Interviewer: The binder covers a surface of strands and an adjoining helix on a YbjN domain-containing protein from Pirellulaceae. The target sequence is: MTPALDAFLRRFAELGGDVDRWEQSEPSNPTLTFPALHDSVGHISVDDNGDELTLELGTKHHTHFSGYSYEGNSGHERLLAAAHDAAAFAFDVISDRVCFTVDYIDDRCIGSSHFYLDAENATADTVRDTMIGIRGGNIRSDRYLWSSPLQPEHGEQ

The starting minibinder is: MEEEVEVEIEFTFKGKDKGRETLIRILPASELPETLEAVRDLLIELVEKRGIEITIRIKKLPEER

Backbone model:
Amino acid sequence: MTPALDAFLRRFAELGGDVDRWEQSEPSNPTLTFPALHDSVGHISVDDNGDELTLELGTKHHTHFSGYSYEGNSGHERLLAAAHDAAAFAFDVISDRVCFTVDYIDDRCIGSSHFYLDAENATADTVRDTMIGIRGGNIRSDRYLWSSPLQPEHGEQ
Amino acid sequence: MEEEVEVEIEFTFKGKDKGRETLIRILPASELPETLEAVRDLLIELVEKRGIEITIRIKKLPEER
Repeated sequence: MTPALDAFLRRFAELGGDVDRWEQSEPSNPTLTFPALHDSVGHISVDDNGDELTLELGTKHHTHFSGYSYEGNSGHERLLAAAHDAAAFAFDVISDRVCFTVDYIDDRCIGSSHFYLDAENATADTVRDTMIGIRGGNIRSDRYLWSSPLQPEHGEQ
Repeated sequence: MEEEVEVEIEFTFKGKDKGRETLIRILPASELPETLEAVRDLLIELVEKRGIEITIRIKKLPEER
């Protein structure tokens, strides 16, 4: 267990998460895995490479929490701050606060994104829409929450 | 088979709206310049007007065969 992954687990517990659900890899392989609830998102893996934490969300999406983006007097302090935010994100994911989008052309995945459901401005989706606008073709977008899939093109009920 | 790249754009929010959003796009390498050109002004606006930090990662995807 690296210091950053230890900080990740402690923060996850502080938020009310069940830390016993995380499976620890061997001490020489700094990865934690949280089991999938549904195949749509898949399992969550957290990898510590010493400079950043990488969160894999199944096989189609990932995100990074890099120490360089945080305040601290050392790389160590900054990576611990990144671990705190990574834990909060993981807790938000399993709490159904984060929506994931996976895009396909002809059933071939061409990308993914995530945003918070209550976000006033879904910045990634705005950039995504601009990028899609330059490609022709029939794009299908699937949206997921951790605990349940959303229908494609899901609108207000 | 045209060579493909993965573009990852990360948006880091500061202040009251702390958080992070991530967009991943897979596209042919030959289309990368046009794709980035299409979003260039929007990305600049986000940095300047919203105080968002943007990180862009680009990697070549493995070819199958």

How do they meet?

Designer: The binder's second strand pairs with a target strand, while its helix rests against the target's helix. Every structure here, and every gain, loss or tie, is computed rather than measured.

Interviewer: The first trial changes the binder by R20Q, L27M and T35A. Loop residue Arg20 contacts target His64, Phe65, Tyr70 and His114, Leu27 has no steady partner, and Thr35 meets target Met131. What happens?

Designer: It outperforms the start in silico and becomes the current lead. Gln20 gives up target Tyr70 and hydrogen-bonds to Thr63, while Met27 and Ala35 make only glancing contact. The shorter amide may fit better, but its effect isn't isolated.

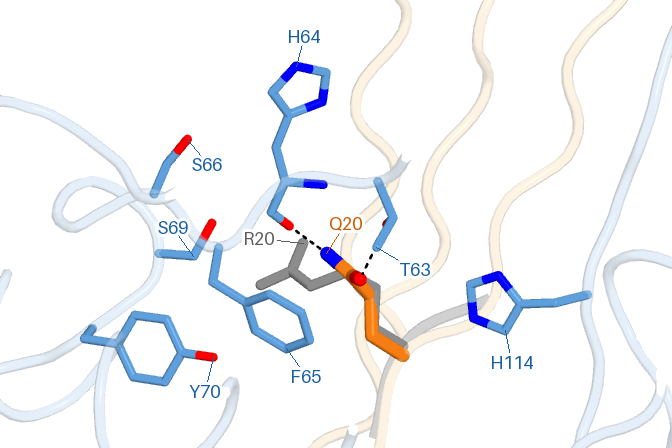
R20Q near target Thr63, His64 and Tyr70, with the old side chain gray, the new one orange and target residues blue. These views use one predicted model apiece and draw its polar contacts as dashes; some don't hold up in repeat predictions, and the text doesn't count them.

Interviewer: What about Q20M and R57Y? Gln20 bonds to target Thr63 and His64, and third-strand Arg57 contacts target Glu52, His64 and Ser66.

Designer: The pair scores about level, so the current lead stays. Met20 loses those two bonds, and Tyr57 replaces a salt bridge to target Glu52 with a hydrogen bond. Contacts gained elsewhere may compensate.

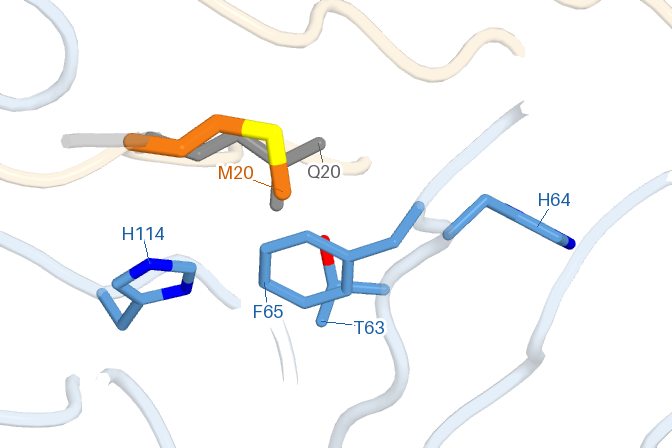
Q20M beside target Thr63, His64 and Phe65.

Interviewer: E10D and E21A alter two strands. Glu10 bonds to target His64, and Glu21 to the target backbone at Tyr116, Thr123 and Ala124.

Designer: This scores below the current lead. Both replacements only brush the target, probably because they are too short to make those hydrogen bonds.

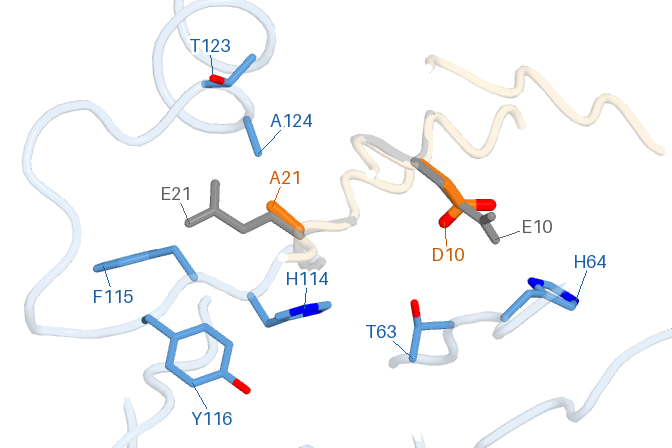
E21A and E10D with target His64, Tyr116, Thr123 and Ala124.

Interviewer: And R25Q with E34R? Second-strand Arg25 forms a salt bridge with target Asp103 but lies near target Arg128. On the helix, Glu34 touches target Ile134.

Designer: The design scores above the current lead, and both changes carry forward. Gln25 hydrogen-bonds to target Asp103 and meets Met131, while Arg34 stays against target Ile134. Relieving repulsion between positive charges plausibly helps.

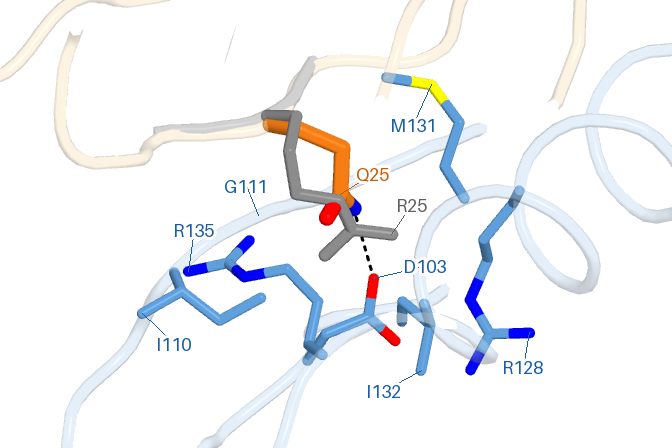
R25Q among target Asp103, Arg128 and Met131.

Interviewer: Next come I24T and L46Y. Strand residue Ile24 lies against target His61 and His62, and helix residue Leu46 against target Thr123.

Designer: Together they outperform the current lead in silico and are kept. Thr24 loses the histidine contacts but retains backbone pairing with target Ser112, and Tyr46 still meets target Thr123. The contacts don't clearly explain the gain.

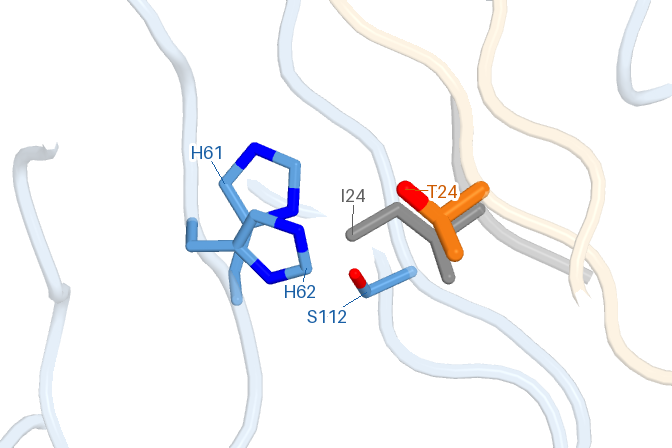
I24T beside target His61, His62 and Ser112.

Interviewer: How do E10S, G19F and Y46N fare? Glu10 now bonds to target His62, loop residue Gly19 grazes target Tyr116, and Tyr46 rests on target Thr123.

Designer: They underperform in silico. Phe19 gains contact with target Tyr116 and Ala119, but Ser10 loses the bond and Asn46 scarcely reaches its partner. Those losses may outweigh the added packing.

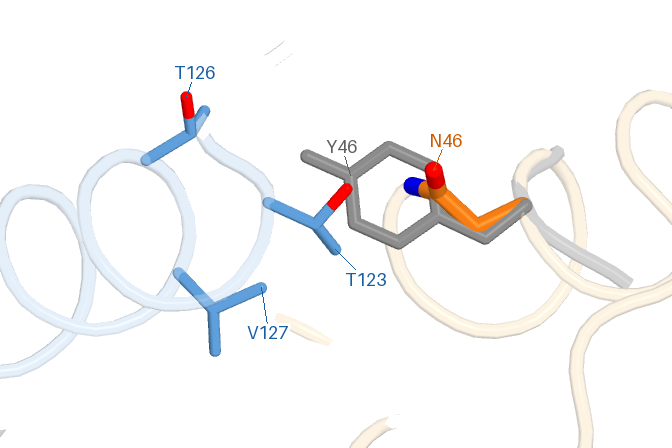
Y46N near target Thr123, Thr126 and Val127.

Interviewer: R34K, L42N and L43M all sit in the helix. Arg34 bonds to target Ile134's backbone, Leu42 covers target Thr126 and Val127, and Leu43 skims that valine.

Designer: The trio scores below the current lead. Lys34 loses the bond, Asn42 turns to target Thr130, and Met43 meets target Thr123 and Val127. Putting a polar amide into a hydrophobic contact may be costly.

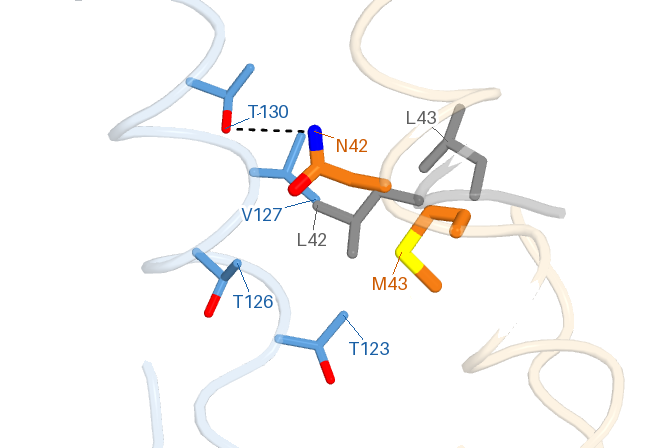
L42N and L43M with target Thr123, Thr126, Val127 and Thr130.

Interviewer: What of E10P and G19L, replacing the glutamate bonded to target His62 and the glycine beside target Tyr116?

Designer: That variant underperforms in silico. Leu19 settles against the tyrosine, but Pro10 has no lasting contact. Proline also lacks a backbone amide hydrogen, so it could disturb the first strand.

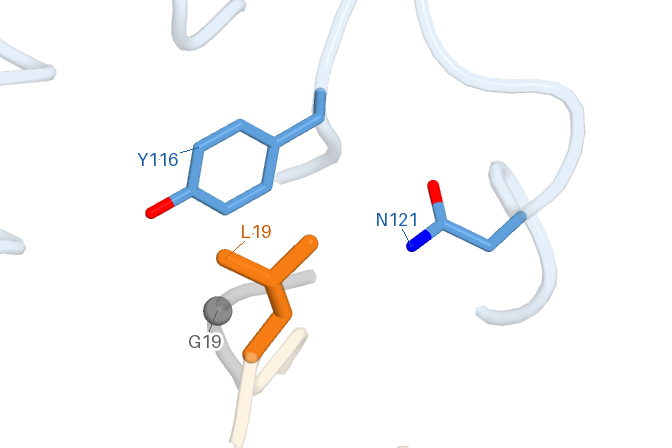
G19L near target Tyr116 and Asn121.

Interviewer: Take Q20R, M27L and R34D. Gln20 contacts target Thr63, His64, Phe65 and His114, Met27 grazes target Met131 and Arg135, and Arg34 holds target Ile134.

Designer: It scores below the current lead. Arg20 keeps only its backbone bond to target His114, while Leu27 and Asp34 make faint contact. Lost hydrogen bonds at 20 and 34 are a plausible cause.

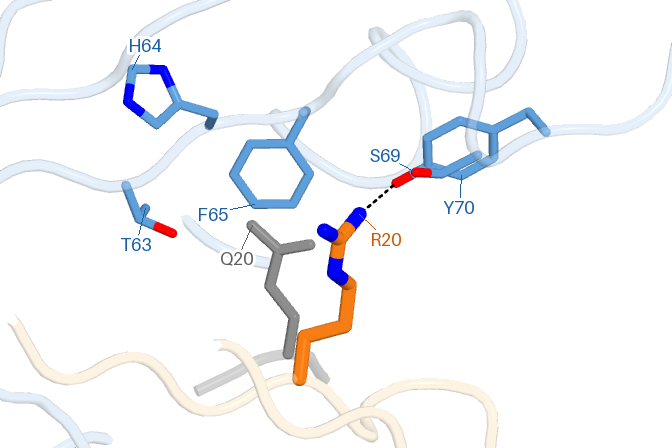
Q20R beside target Thr63, His64 and Phe65.

Interviewer: And E10T with E21Y? Glu10 bonds to target His62, while Glu21 lies against target Phe115 and bonds to nearby backbone.

Designer: The result is far below the current lead. The binder shifts, Thr10 has no steady partner, and Tyr21 lies against target Ser113, Arg128 and Met131. A ring probably cannot reproduce glutamate's hold on the backbone.

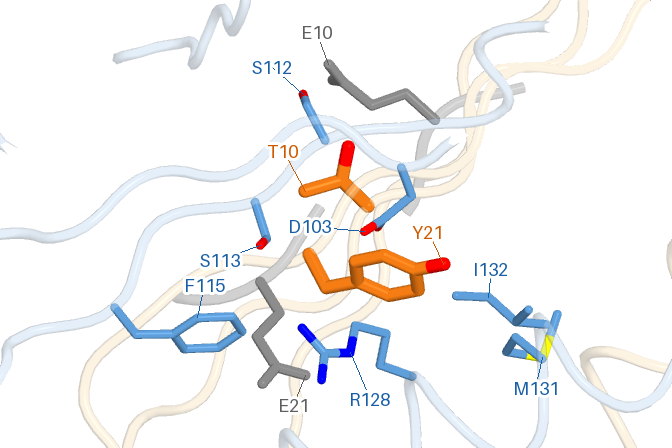
E21Y and E10T near target Ser113, Arg128 and Met131, with the old binder overlaid on the new pose.

Interviewer: L43G and R50P alter the helix, where Leu43 lightly touches target Val127 and Arg50 meets target Asn121.

Designer: In silico, this underperforms the current lead. Neither new residue keeps steady contact, and both glycine and proline could destabilize the helix.

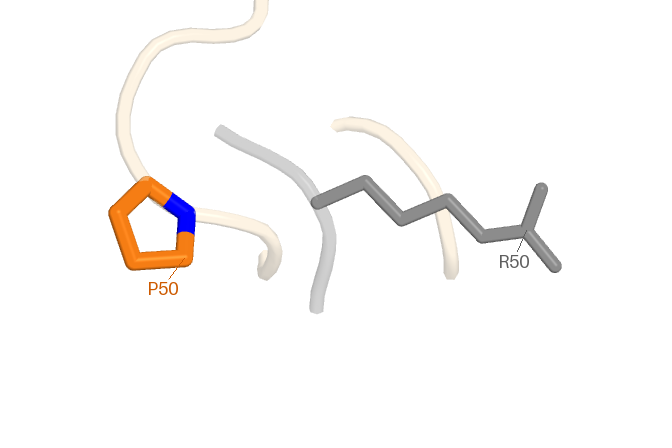
R50P with the old binder overlaid on the new pose and no target residue close enough to draw.

Interviewer: What about I9L and K14R in the first strand? Ile9 grazes target Met131, and Lys14 rests on target Tyr70.

Designer: They roughly tie with the current lead and aren't kept. Leu9 meets the methionine more fully, and Arg14 adds a bond to target Ser69's backbone. Binder Arg50 loses target Asn121, perhaps offsetting this.

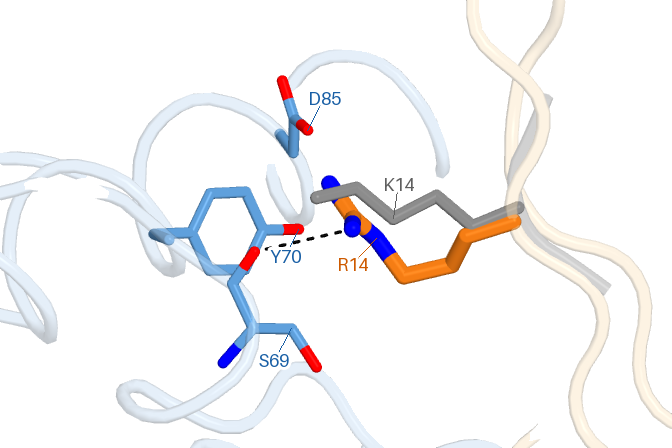
K14R near target Ser69, Tyr70 and Asp85.

Interviewer: Now Q20R and R34D come with Y46M. Gln20 bonds to target Thr63 and His64, Arg34 bonds to target Ile134, and Tyr46 touches target Thr123.

Designer: This combination scores below the current lead. Met46 adds target Val127, but the bonds to target Thr63 and Ile134 disappear. That again suggests a cost from Q20R or R34D, without separating them.

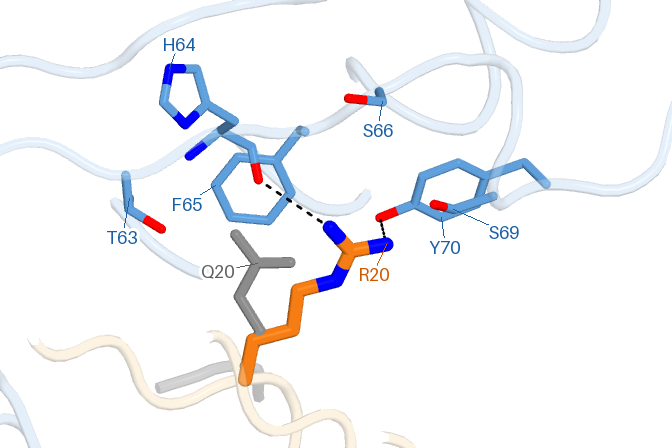
Q20R with target Thr63, His64, Phe65 and Tyr70.

Interviewer: How about Q25W, I52T and R57H? Gln25 now contacts target Met131 and Arg135, loop residue Ile52 brushes target Thr123, and Arg57 pairs with target Glu52.

Designer: They underperform by a wide margin in silico. Trp25 spreads across target residues including Ile110, Met131 and Ile132, but Thr52 and His57 lose contact. Tryptophan's bulk or the lost polar bonds could be responsible.

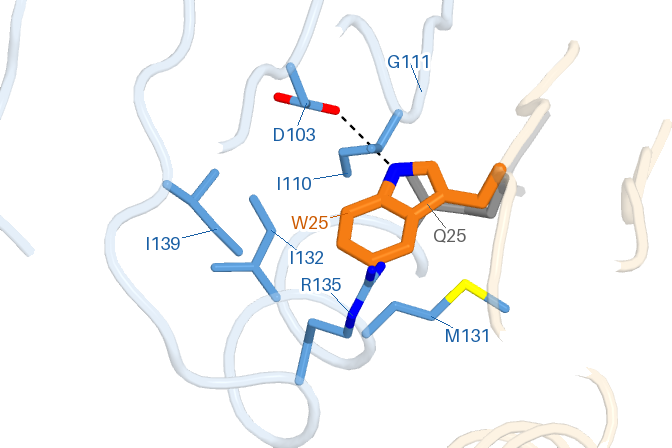
Q25W among target Asp103, Ile110, Met131 and Ile132.

Interviewer: And E21W with T55H? Glu21 bonds to the target backbone, and third-strand Thr55 just reaches target Ser69.

Designer: That scores far below the current lead. His55 grazes target Tyr68. Trp21 bonds to target Asp103 and packs broadly, including on Phe115 and Met131, which apparently cannot replace the lost backbone bonds.

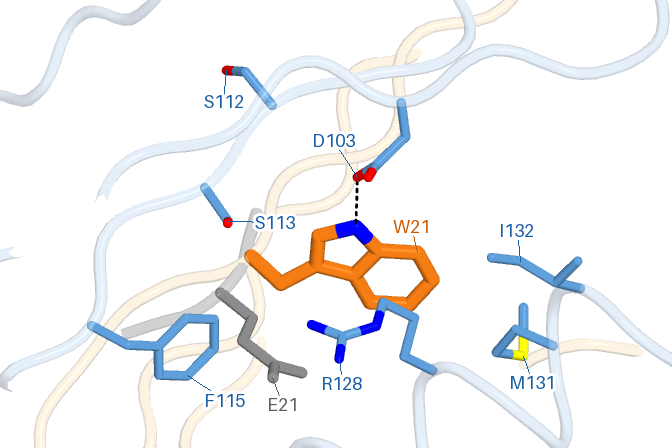
E21W near target Asp103, Phe115 and Met131, with the old binder overlaid on the new pose.

Interviewer: Consider E10W, A35L and R50M. Glu10 bonds to target His62, Ala35 skims target Met131 and Ile134, and Arg50 meets target Asn121.

Designer: The design underperforms heavily in silico. Trp10 rests on target His64, Leu35 on target Met131, Ile134 and Arg135, and Met50 on target Thr123. Added bulk or lost polar groups may hurt, but no single change can be blamed.

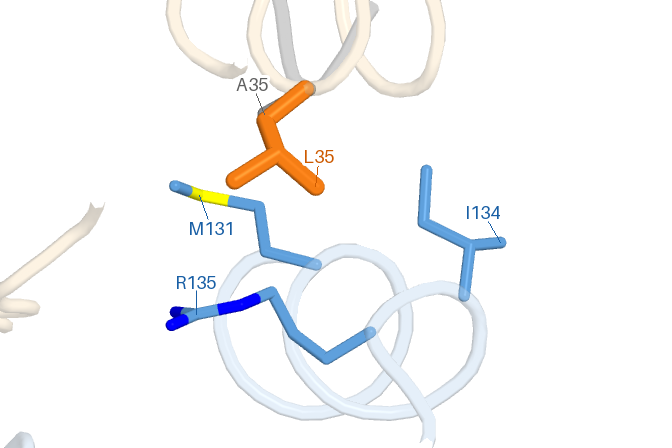
A35L beside target Met131, Ile134 and Arg135.

Interviewer: Which design is best overall?

Designer: The one carrying R20Q, I24T, R25Q, L27M, E34R, T35A and L46Y. It scores far above the start, with a confidently predicted interface. Its sequence is: MEEEVEVEIEFTFKGKDKGQETLTQIMPASELPRALEAVRDLLIEYVEKRGIEITIRIKKLPEER

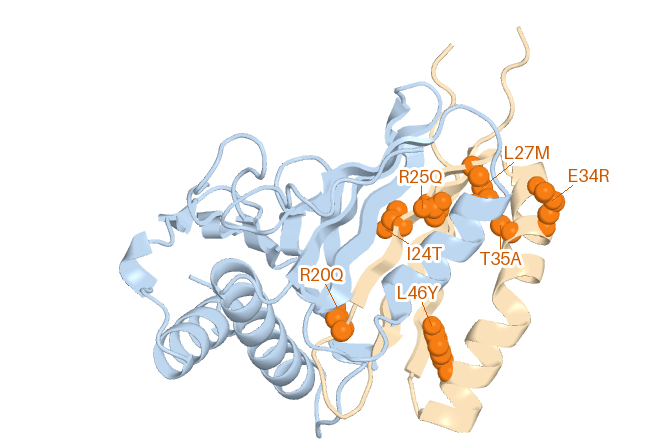
The final complex, with the target pale blue, the binder pale orange and side chains differing from the start as orange spheres.

Interviewer: What does this target want from a binder?

Designer: The predictions favor backbone pairing from binder positions 22, 24 and 26 to target His114, Ser112 and Ile110. Alongside, hydrophobic binder residues Phe11, Phe13, Leu23, Val39 and Leu42 cover the target helix around Val127 and Met131.

On the binder, they also favor glutamates at 10 and 21, glutamines at 20 and 25, arginine at 34 and tyrosine at 46, with a side chain at 57 that reaches target Glu52. Because changes come in groups, these individual preferences are inferences. The predictions disfavor aromatics at 21, tryptophan at 10 or 25, proline at 10 and helix breakers at 43 and 50. Extra packing repeatedly fails to make up for lost hydrogen bonds.